# Reading a minibinder interface on a bacterial SET domain

The target is a bacterial SET domain-containing protein, from a family known for lysine methyltransferases. Its binding site spans helices, strands and loops, mixing aromatic and aliphatic side chains with charged ones.

Target sequence: MIDIASMVNTQHKFKIRRSAPGMGLGLFAVAPIRKGEFVIEYTGELISNEEADKRRHTKYLFEVDDHTTIDGAARSNAARYMNHFCKPNVEAEIEAGQINFYALRNIEAGEELGYDYGKEYIDEFIKPHGCKCPKHARKQA

Starting binder, 76 residues: QEPPGPFFIRRVLKKLLKVKEKNPEFAELNARLLRGPSEEDLRRVREILEAEDEMLFEDYLQVMEFIRQHYGEELQ

Folding the sequences together gives this model.
């Protein structure tokens, strides 16, 4: 019989350390992690999105879907320490109401973990009015 | 002292994108504010965003700072 936890949810160890200047704390791999491997779950209290709006001062909310959010404020949720990277090494997947991070490439021991959490949304937010037609995508030089 | 976490940014951006989609005035003001500060534009954006959600303007300011810090070249 194969150990299901060993196949699907292998736990890695992490360290929380000061990241680059201006980034605060970060999450660092203790041992190598292989491409495609489960890295860490973002854990916490499952709450409604209405309740999430009431918790404005809580920085560690992670929306699961249109109705539910995980409040990851507990220190046991080490995933809350992952910073934004423009070239990420992990990515989030929503699976059966869980927020699971997977390695995008091989990760060496001691490497900081980070994901591009906002690039798609940031790109859409930055562009004027959302129009991408060639005529309006860039001002004439 | 510490910047907002990546997860806070995702939550606020989803709200802001909904406002941008339905409110062309906000989209225009936001485009100008991404290029540079303006007290007049900020006052008007504050009115628009506070009408949507009481706290959204403060959240917007944090998102704008995060974007300037990480995406400054893309704003040019």

Every structure and binding effect here is inferred by computation, not observed. Initially, binder helix 1 lies along the target's Leu61, Tyr117, Tyr121 and Phe125, while helix 4 reaches the target's His84, Ile122 and Ile126. Each step swaps binder residues in the baseline, the best design so far.

## Step 1: E2D/L13N/L34M

What follows from swaps in the opening loop and helices 1 and 2? The modelled interface deteriorates sharply, leaving no reliable pose. Binder Leu13 nestles against the target's Tyr121, Ile122 and Phe125, a greasy patch that probably suits polar asparagine poorly. The swaps at peripheral Glu2 and at Leu34, beside target Ile126, may contribute.

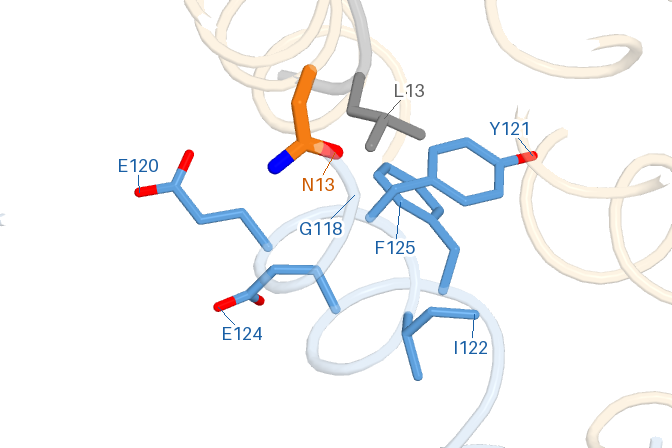
L13N near target Tyr121, Ile122 and Phe125, with the old side chain gray, the new orange and target residues blue. Here and below, any dashes link polar atoms that lie close in one sampled model; the text counts only contacts that most of the models share.

## Step 2: A27R/E58M/Y60R

Can helices 2 and 4 take arginines and a methionine? Predicted affinity falls steeply, and the binder's placement becomes uncertain. Binder Ala27 and Glu58 only graze the target, but Tyr60 rests against target Phe125. Replacing that ring with a charge is a plausible cause.

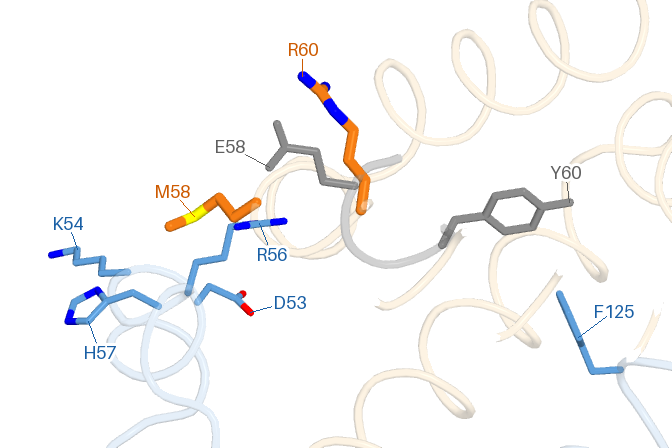
E58M/Y60R overlaid on the earlier pose, near target Arg56 and Phe125.

## Step 3: Y71T

How does threonine fare in helix 4? It brings a large predicted loss, with no dependable pose. Binder Tyr71 spans the target's His84 and Ile122, and short, branched threonine presumably cannot cover that distance.

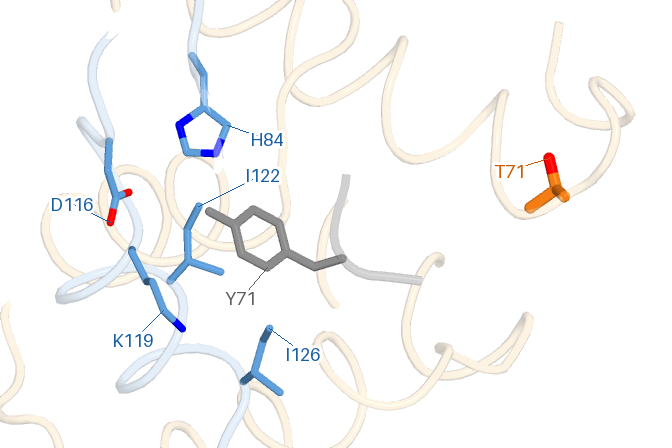
Y71T overlaid on the earlier pose, near target His84 and Ile122.

## Step 4: F7Y/R10K/L17I

What do conservative swaps along helix 1 accomplish? The modelled interface improves, and this becomes the baseline.

The pose shifts. Binder Tyr7 keeps phenylalanine's contact with target Leu61, leaves target Tyr42 and Phe62 for Ala52 and Glu63, and hydrogen-bonds to target Asp53. Binder Lys10 gives up arginine's contacts with target Phe62 and Tyr117 but pairs with target Glu63, while Ile17 keeps leucine's neighbours. The new polar bonds may outweigh the salt bridges lost by binder Lys14 and Lys15, though no swap is tested alone.

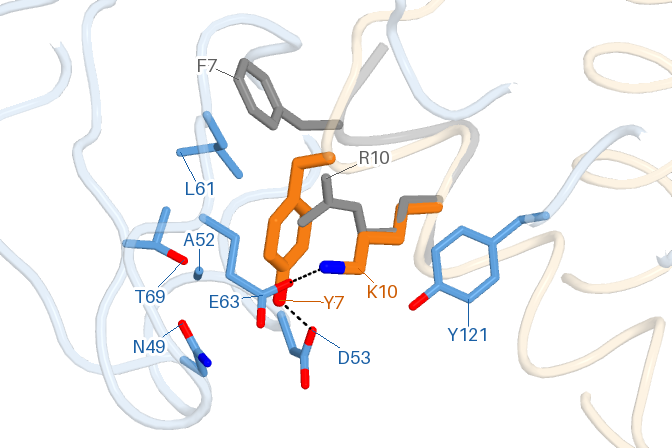
F7Y/R10K near target Asp53, Leu61 and Glu63, with the old binder overlaid on the new pose.

## Step 5: N30E/F66L/H70V

What if helix 2 gains an acid and helix 4 sheds rings? The result is far inferior by the score and has no trustworthy pose. Binder Phe66 and His70 both lean against target His84, which smaller aliphatic groups may cover poorly. Glu30 also puts a charge where asparagine meets target Phe125.

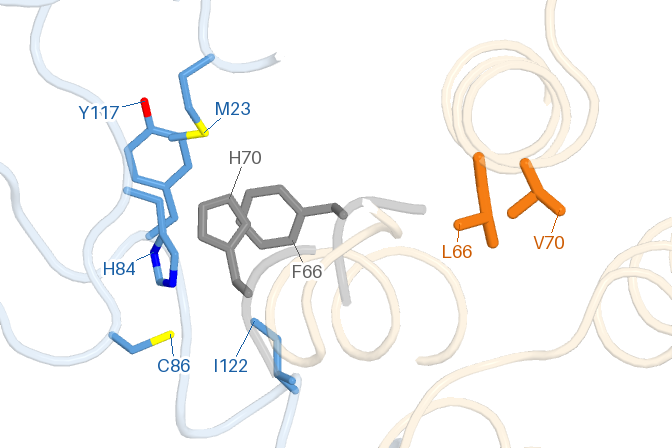
F66L/H70V overlaid on the earlier pose, near target His84 and Tyr117.

## Step 6: F8L/V19I/E74K

How does a charge reversal in helix 4 fare alongside hydrophobic swaps in helix 1? Predicted affinity rises, and all three carry forward. Binder Glu74 sits near the similarly charged target Asp123. Lysine turns that into a salt bridge and lays its hydrocarbon stem against target Ile122 and Ile126. This is the likeliest explanation, since binder positions 8 and 19 make no lasting target contact. Binder Lys14 also regains its bridge to target Glu63.

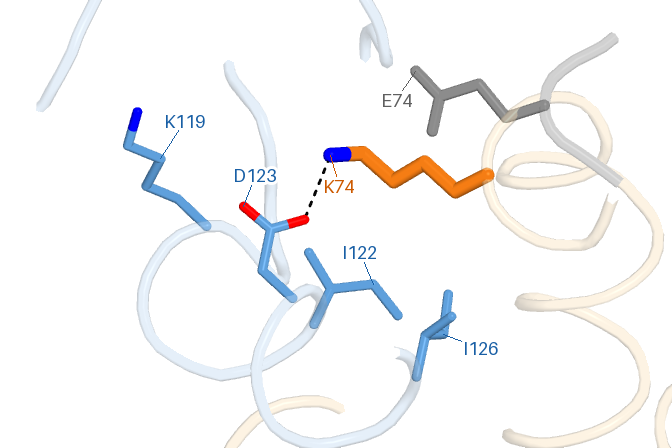
E74K near target Ile122, Asp123 and Ile126.

## Step 7: R11V/L13M/F66Y

Do valine and methionine in helix 1 work with tyrosine in helix 4? The predicted loss is severe, and no pose can be trusted. Valine cannot reproduce binder Arg11's salt bridge with target Asp53. Methionine and tyrosine may also fit less well where binder Leu13 and Phe66 touch the target.

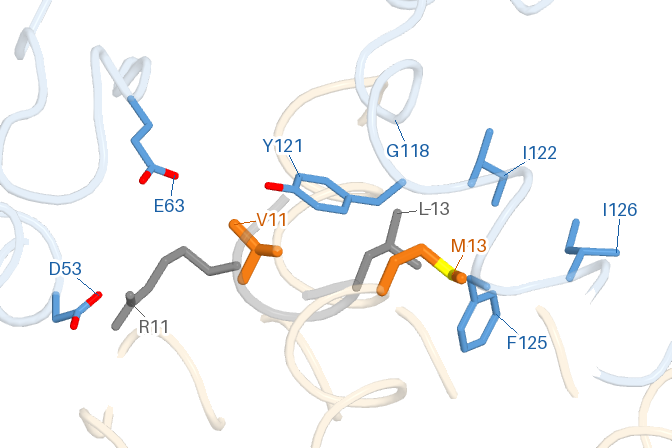
R11V/L13M overlaid on the earlier pose, near target Asp53, Tyr121 and Phe125.

## Step 8: L16I/K20R/A27G

What about modest swaps in helices 1 and 2? Predicted affinity holds about level, so the baseline stays. Binder Ile16 and Arg20 both preserve contact with target Phe125, and position 27 stays clear of the target. Arginine adds contacts with target Glu124's backbone and His129, perhaps offset by binder Lys14 losing its salt bridge.

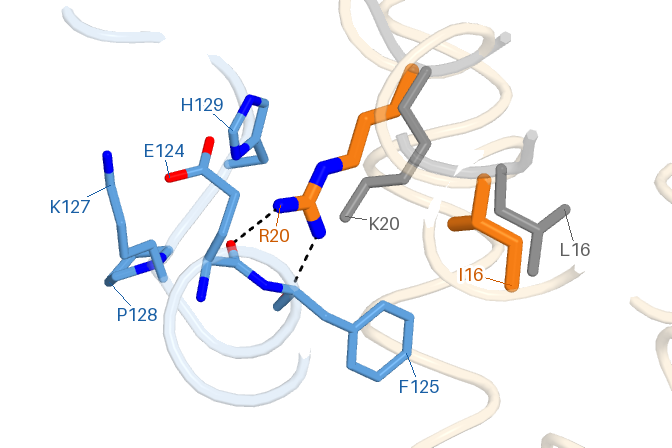
L16I/K20R near target Glu124, Phe125 and His129.

## Step 9: G5D/K10N/Y71W

Where does a bigger ring in helix 4 lead, together with swaps near the binder's start? The modelled interface deteriorates markedly. Binder Tyr71 by now hydrogen-bonds to target Asp116 and the Gly118 backbone; tryptophan loses those bonds and the contact with target His84. Neutral Asn10 forfeits lysine's bridges to target Glu63 and Glu120. Either loss could outweigh binder Asp5's contact with target Lys59.

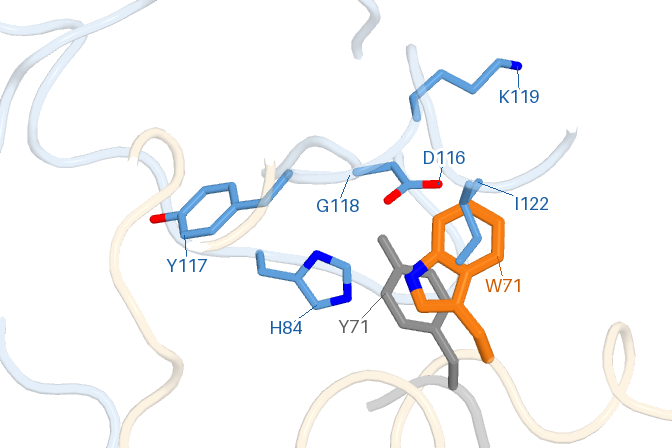
Y71W near target His84, Asp116 and Gly118.

## Step 10: E2Y/P6A/L56Y

Does it matter if the loops gain tyrosines and helix 1 gains alanine? The design is about equal by the score and is not kept. Binder Ala6 touches target Tyr115 and Tyr117 as proline does, suggesting that a small nonpolar group suffices. Binder Tyr56 settles against target Arg56, while Tyr2 gives up glutamate's bridge to target Lys59.

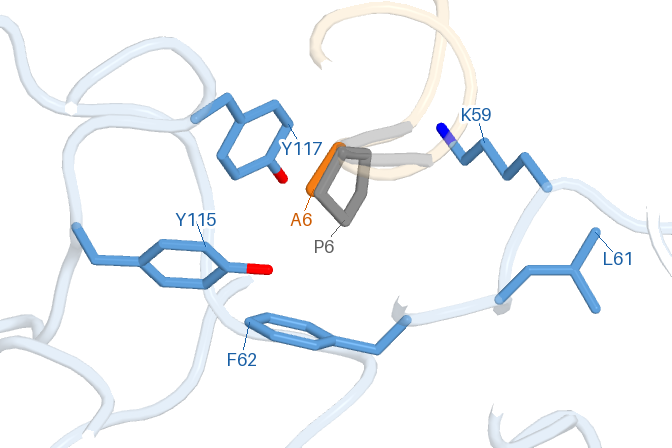
P6A near target Tyr115 and Tyr117.

## Step 11: K10R/L13N/Y71H

What happens with arginine and asparagine in helix 1 and histidine in helix 4? Predicted affinity drops sharply, with no credible pose. Binder Arg10 keeps the charge, but Asn13 again brings an amide to a hydrophobic patch. His71 is probably too short for tyrosine's bonds to target Asp116 and Gly118.

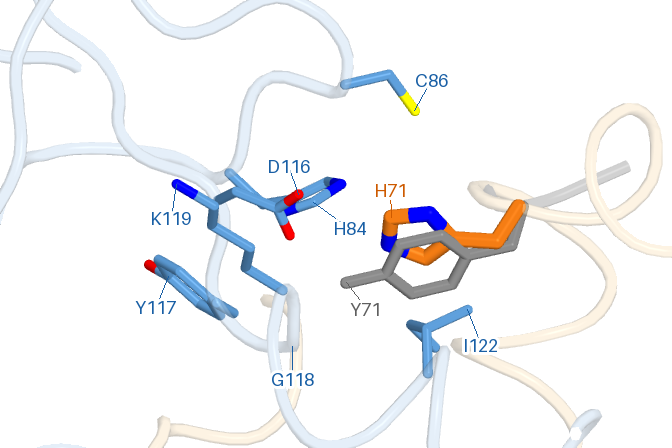
Y71H near target His84, Asp116 and Gly118.

## Step 12: P6W/A27Y/L56Q

How do bulky aromatics in helices 1 and 2 fare with a loop glutamine? They come out far inferior by the score. Yet binder Trp6 keeps proline's neighbours and bonds to target Tyr117's backbone, Tyr27 reaches target Lys127 and Pro128, and Gln56 remains peripheral. The bulk may disturb the fit elsewhere: binder Lys20 and Leu34 no longer lie against target Phe125, and Tyr7 leaves target Thr69.

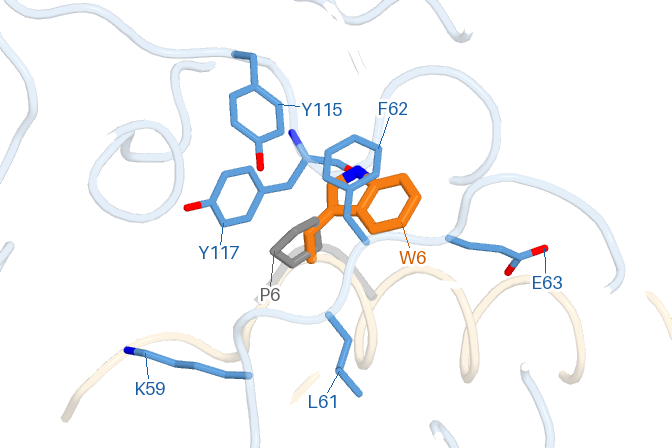
P6W near target Phe62, Tyr115 and Tyr117.

## Step 13: P3S/V12A/Q62R

What comes of swaps in the opening loop and helices 1 and 4? There is a predicted gain, giving a new baseline. Binder Ser3 only brushes target Lys59, Ala12 has no stable contact, and Arg62 just reaches target Arg56. Binder Phe66 picks up target Tyr117, but the contacts do not clearly explain the gain.

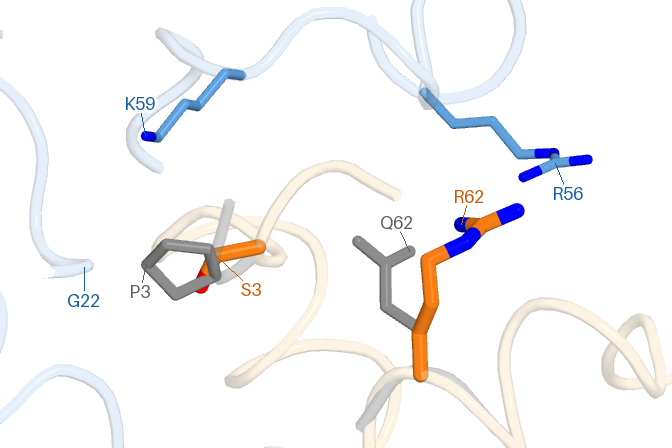
P3S/Q62R near target Arg56 and Lys59.

## Step 14: G5I/D59W/Y71V

How do hydrophobic swaps in the opening loop and helix 4 perform? The modelled interface deteriorates greatly, and the pose moves. Binder Ile5 gains contact with target Tyr117, Gly118 and Tyr121, but Trp59 loses aspartate's bridge to target Arg56. Val71 still touches target His84 and Ile122 without tyrosine's hydrogen bonds. Extra nonpolar contact apparently cannot replace these polar links.

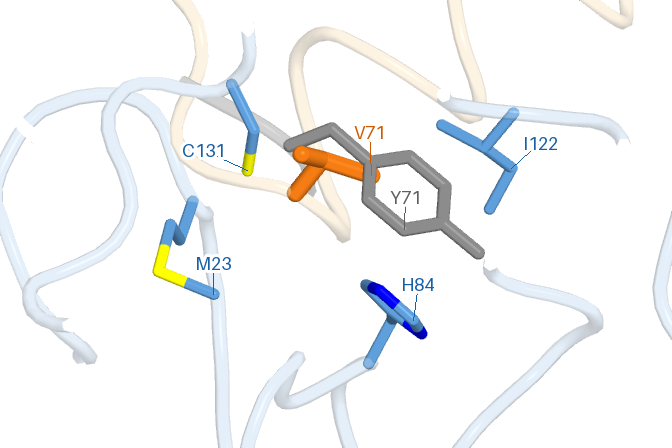
Y71V near target His84 and Ile122, with the old binder overlaid on the new pose.

## Step 15: Y71N

Can an amide stand in for tyrosine in helix 4? Predicted affinity falls a long way. In a shifted pose, binder Asn71 bonds to target Phe125's backbone and abandons tyrosine's partners, while helix 1 loses contacts too. This lone swap suggests that Tyr71 helps position the whole binder.

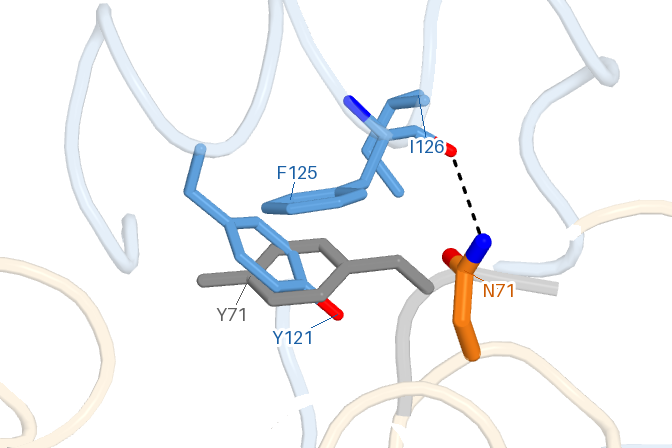
Y71N near target Phe125, with the old binder overlaid on the new pose.

## Step 16: L13Q/K14E/I67F

What follows from glutamine and glutamate in helix 1, with phenylalanine in helix 4? The predicted loss is large. Binder Gln13 finds target Gly118's backbone but loses leucine's contact with target Ile122. Glu14 replaces a salt bridge with probable repulsion from target Glu63 and Asp66. Binder Phe67 keeps isoleucine's partners, making it a less obvious cause.

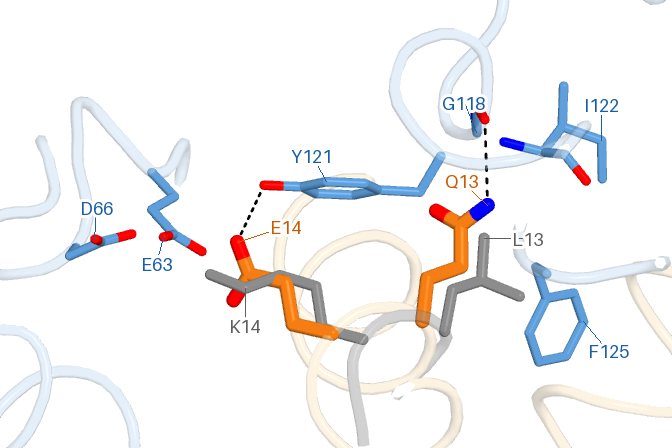
L13Q/K14E near target Glu63, Asp66 and Ile122.

## Step 17: V45A

Does a smaller side chain in helix 3 make a difference? The variant is superior by the score and becomes the baseline. Neither residue makes lasting contact with the target, so the interface offers no explanation. Alanine's preference for helices might help the binder's own fold.

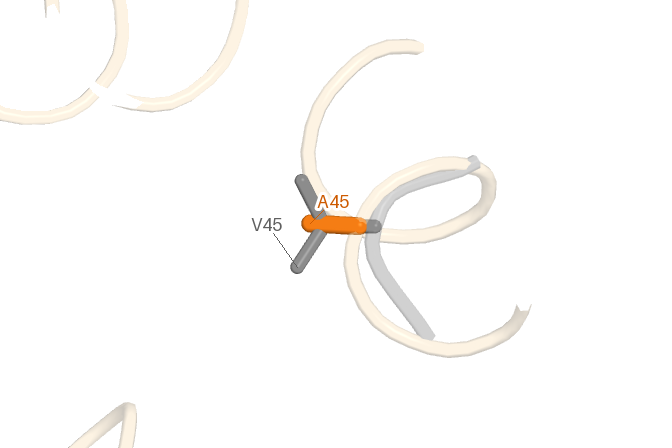
V45A, with no target residue close enough to be drawn.

## Step 18: F66H/Y71F/L75H

What if helix 4 takes histidines and drops a hydroxyl? Predicted affinity falls heavily as the pose shifts. Binder Phe71 keeps the ring but cannot make tyrosine's hydrogen bonds. His66 loses phenylalanine's contacts with target His84 and Tyr117, and His75 loses leucine's with target Ile126. The missing hydroxyl therefore cannot be singled out.

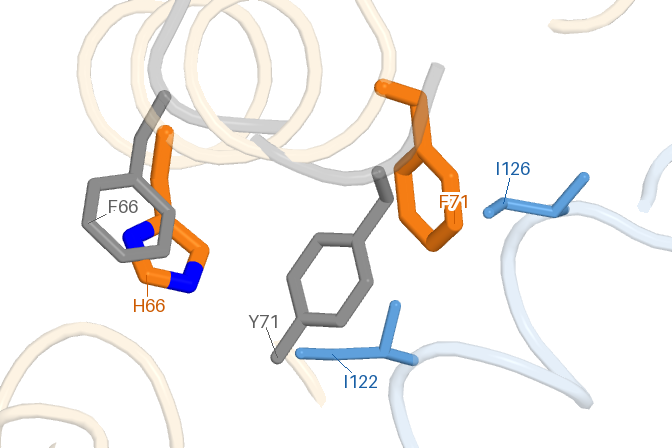
F66H/Y71F near target Ile122 and Ile126, with the old binder overlaid on the new pose.

## Step 19: Y7P/L16F/K74R

How do proline and phenylalanine in helix 1 combine with arginine in helix 4? The modelled interface deteriorates substantially and rearranges. Binder Tyr7 hydrogen-bonds to target Asp53 and the backbones of Asn49 and Leu61; proline, lacking both a hydroxyl and a backbone NH, keeps none of these bonds. Binder Phe16 still meets target Phe125. Arg74 retains the bridge to target Asp123 but loses lysine's hydrophobic contacts, which may add to the cost.

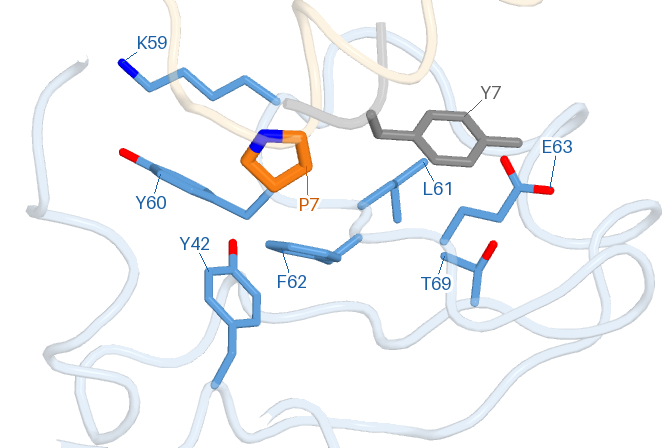
Y7P near target Tyr42, Leu61 and Phe62.

## The resulting design

The best design comes from step 17 and combines F7Y/R10K/L17I, F8L/V19I/E74K, P3S/V12A/Q62R and V45A. It is far superior to the start by the score, with a confidently modelled interface.

Final binder: QESPGPYLIKRALKKLIKIKEKNPEFAELNARLLRGPSEEDLRRAREILEAEDEMLFEDYLRVMEFIRQHYGEKLQ

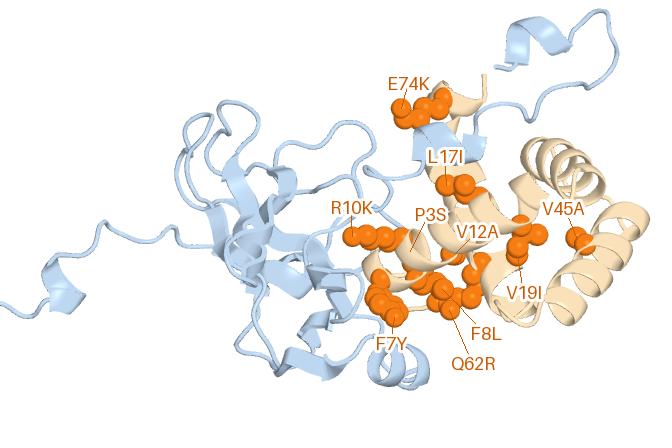
The final complex, with the target pale blue, the binder pale orange and side chains that differ from the start as orange spheres.

## What this target wants

The predictions favor a hydrophobic centre: binder Leu13, Leu16, Ile17 and Ile67 around target Phe125, with Phe66 against target His84 and Tyr117 and Leu75 against target Ile126. Beside it, they favor tyrosines that combine packing with hydrogen bonding. Binder Tyr7 serves target Leu61 and Asp53, while Tyr71 serves target His84, Ile122, Asp116 and Gly118. Evidence is strongest for position 71, where every replacement accompanies a large predicted loss, including those tested alone.

Around the rim, the predictions favor complementary charges: binder Lys10 and Lys14 for target Glu63, Arg11 for target Asp53, Lys74 for target Asp123, and Asp59 for target Arg56. They disfavor polar groups at binder position 13, acids at 14 or 74, bulk at 6, proline at 7 and the replacements tried at 66, although each of these lessons rests on combined swaps.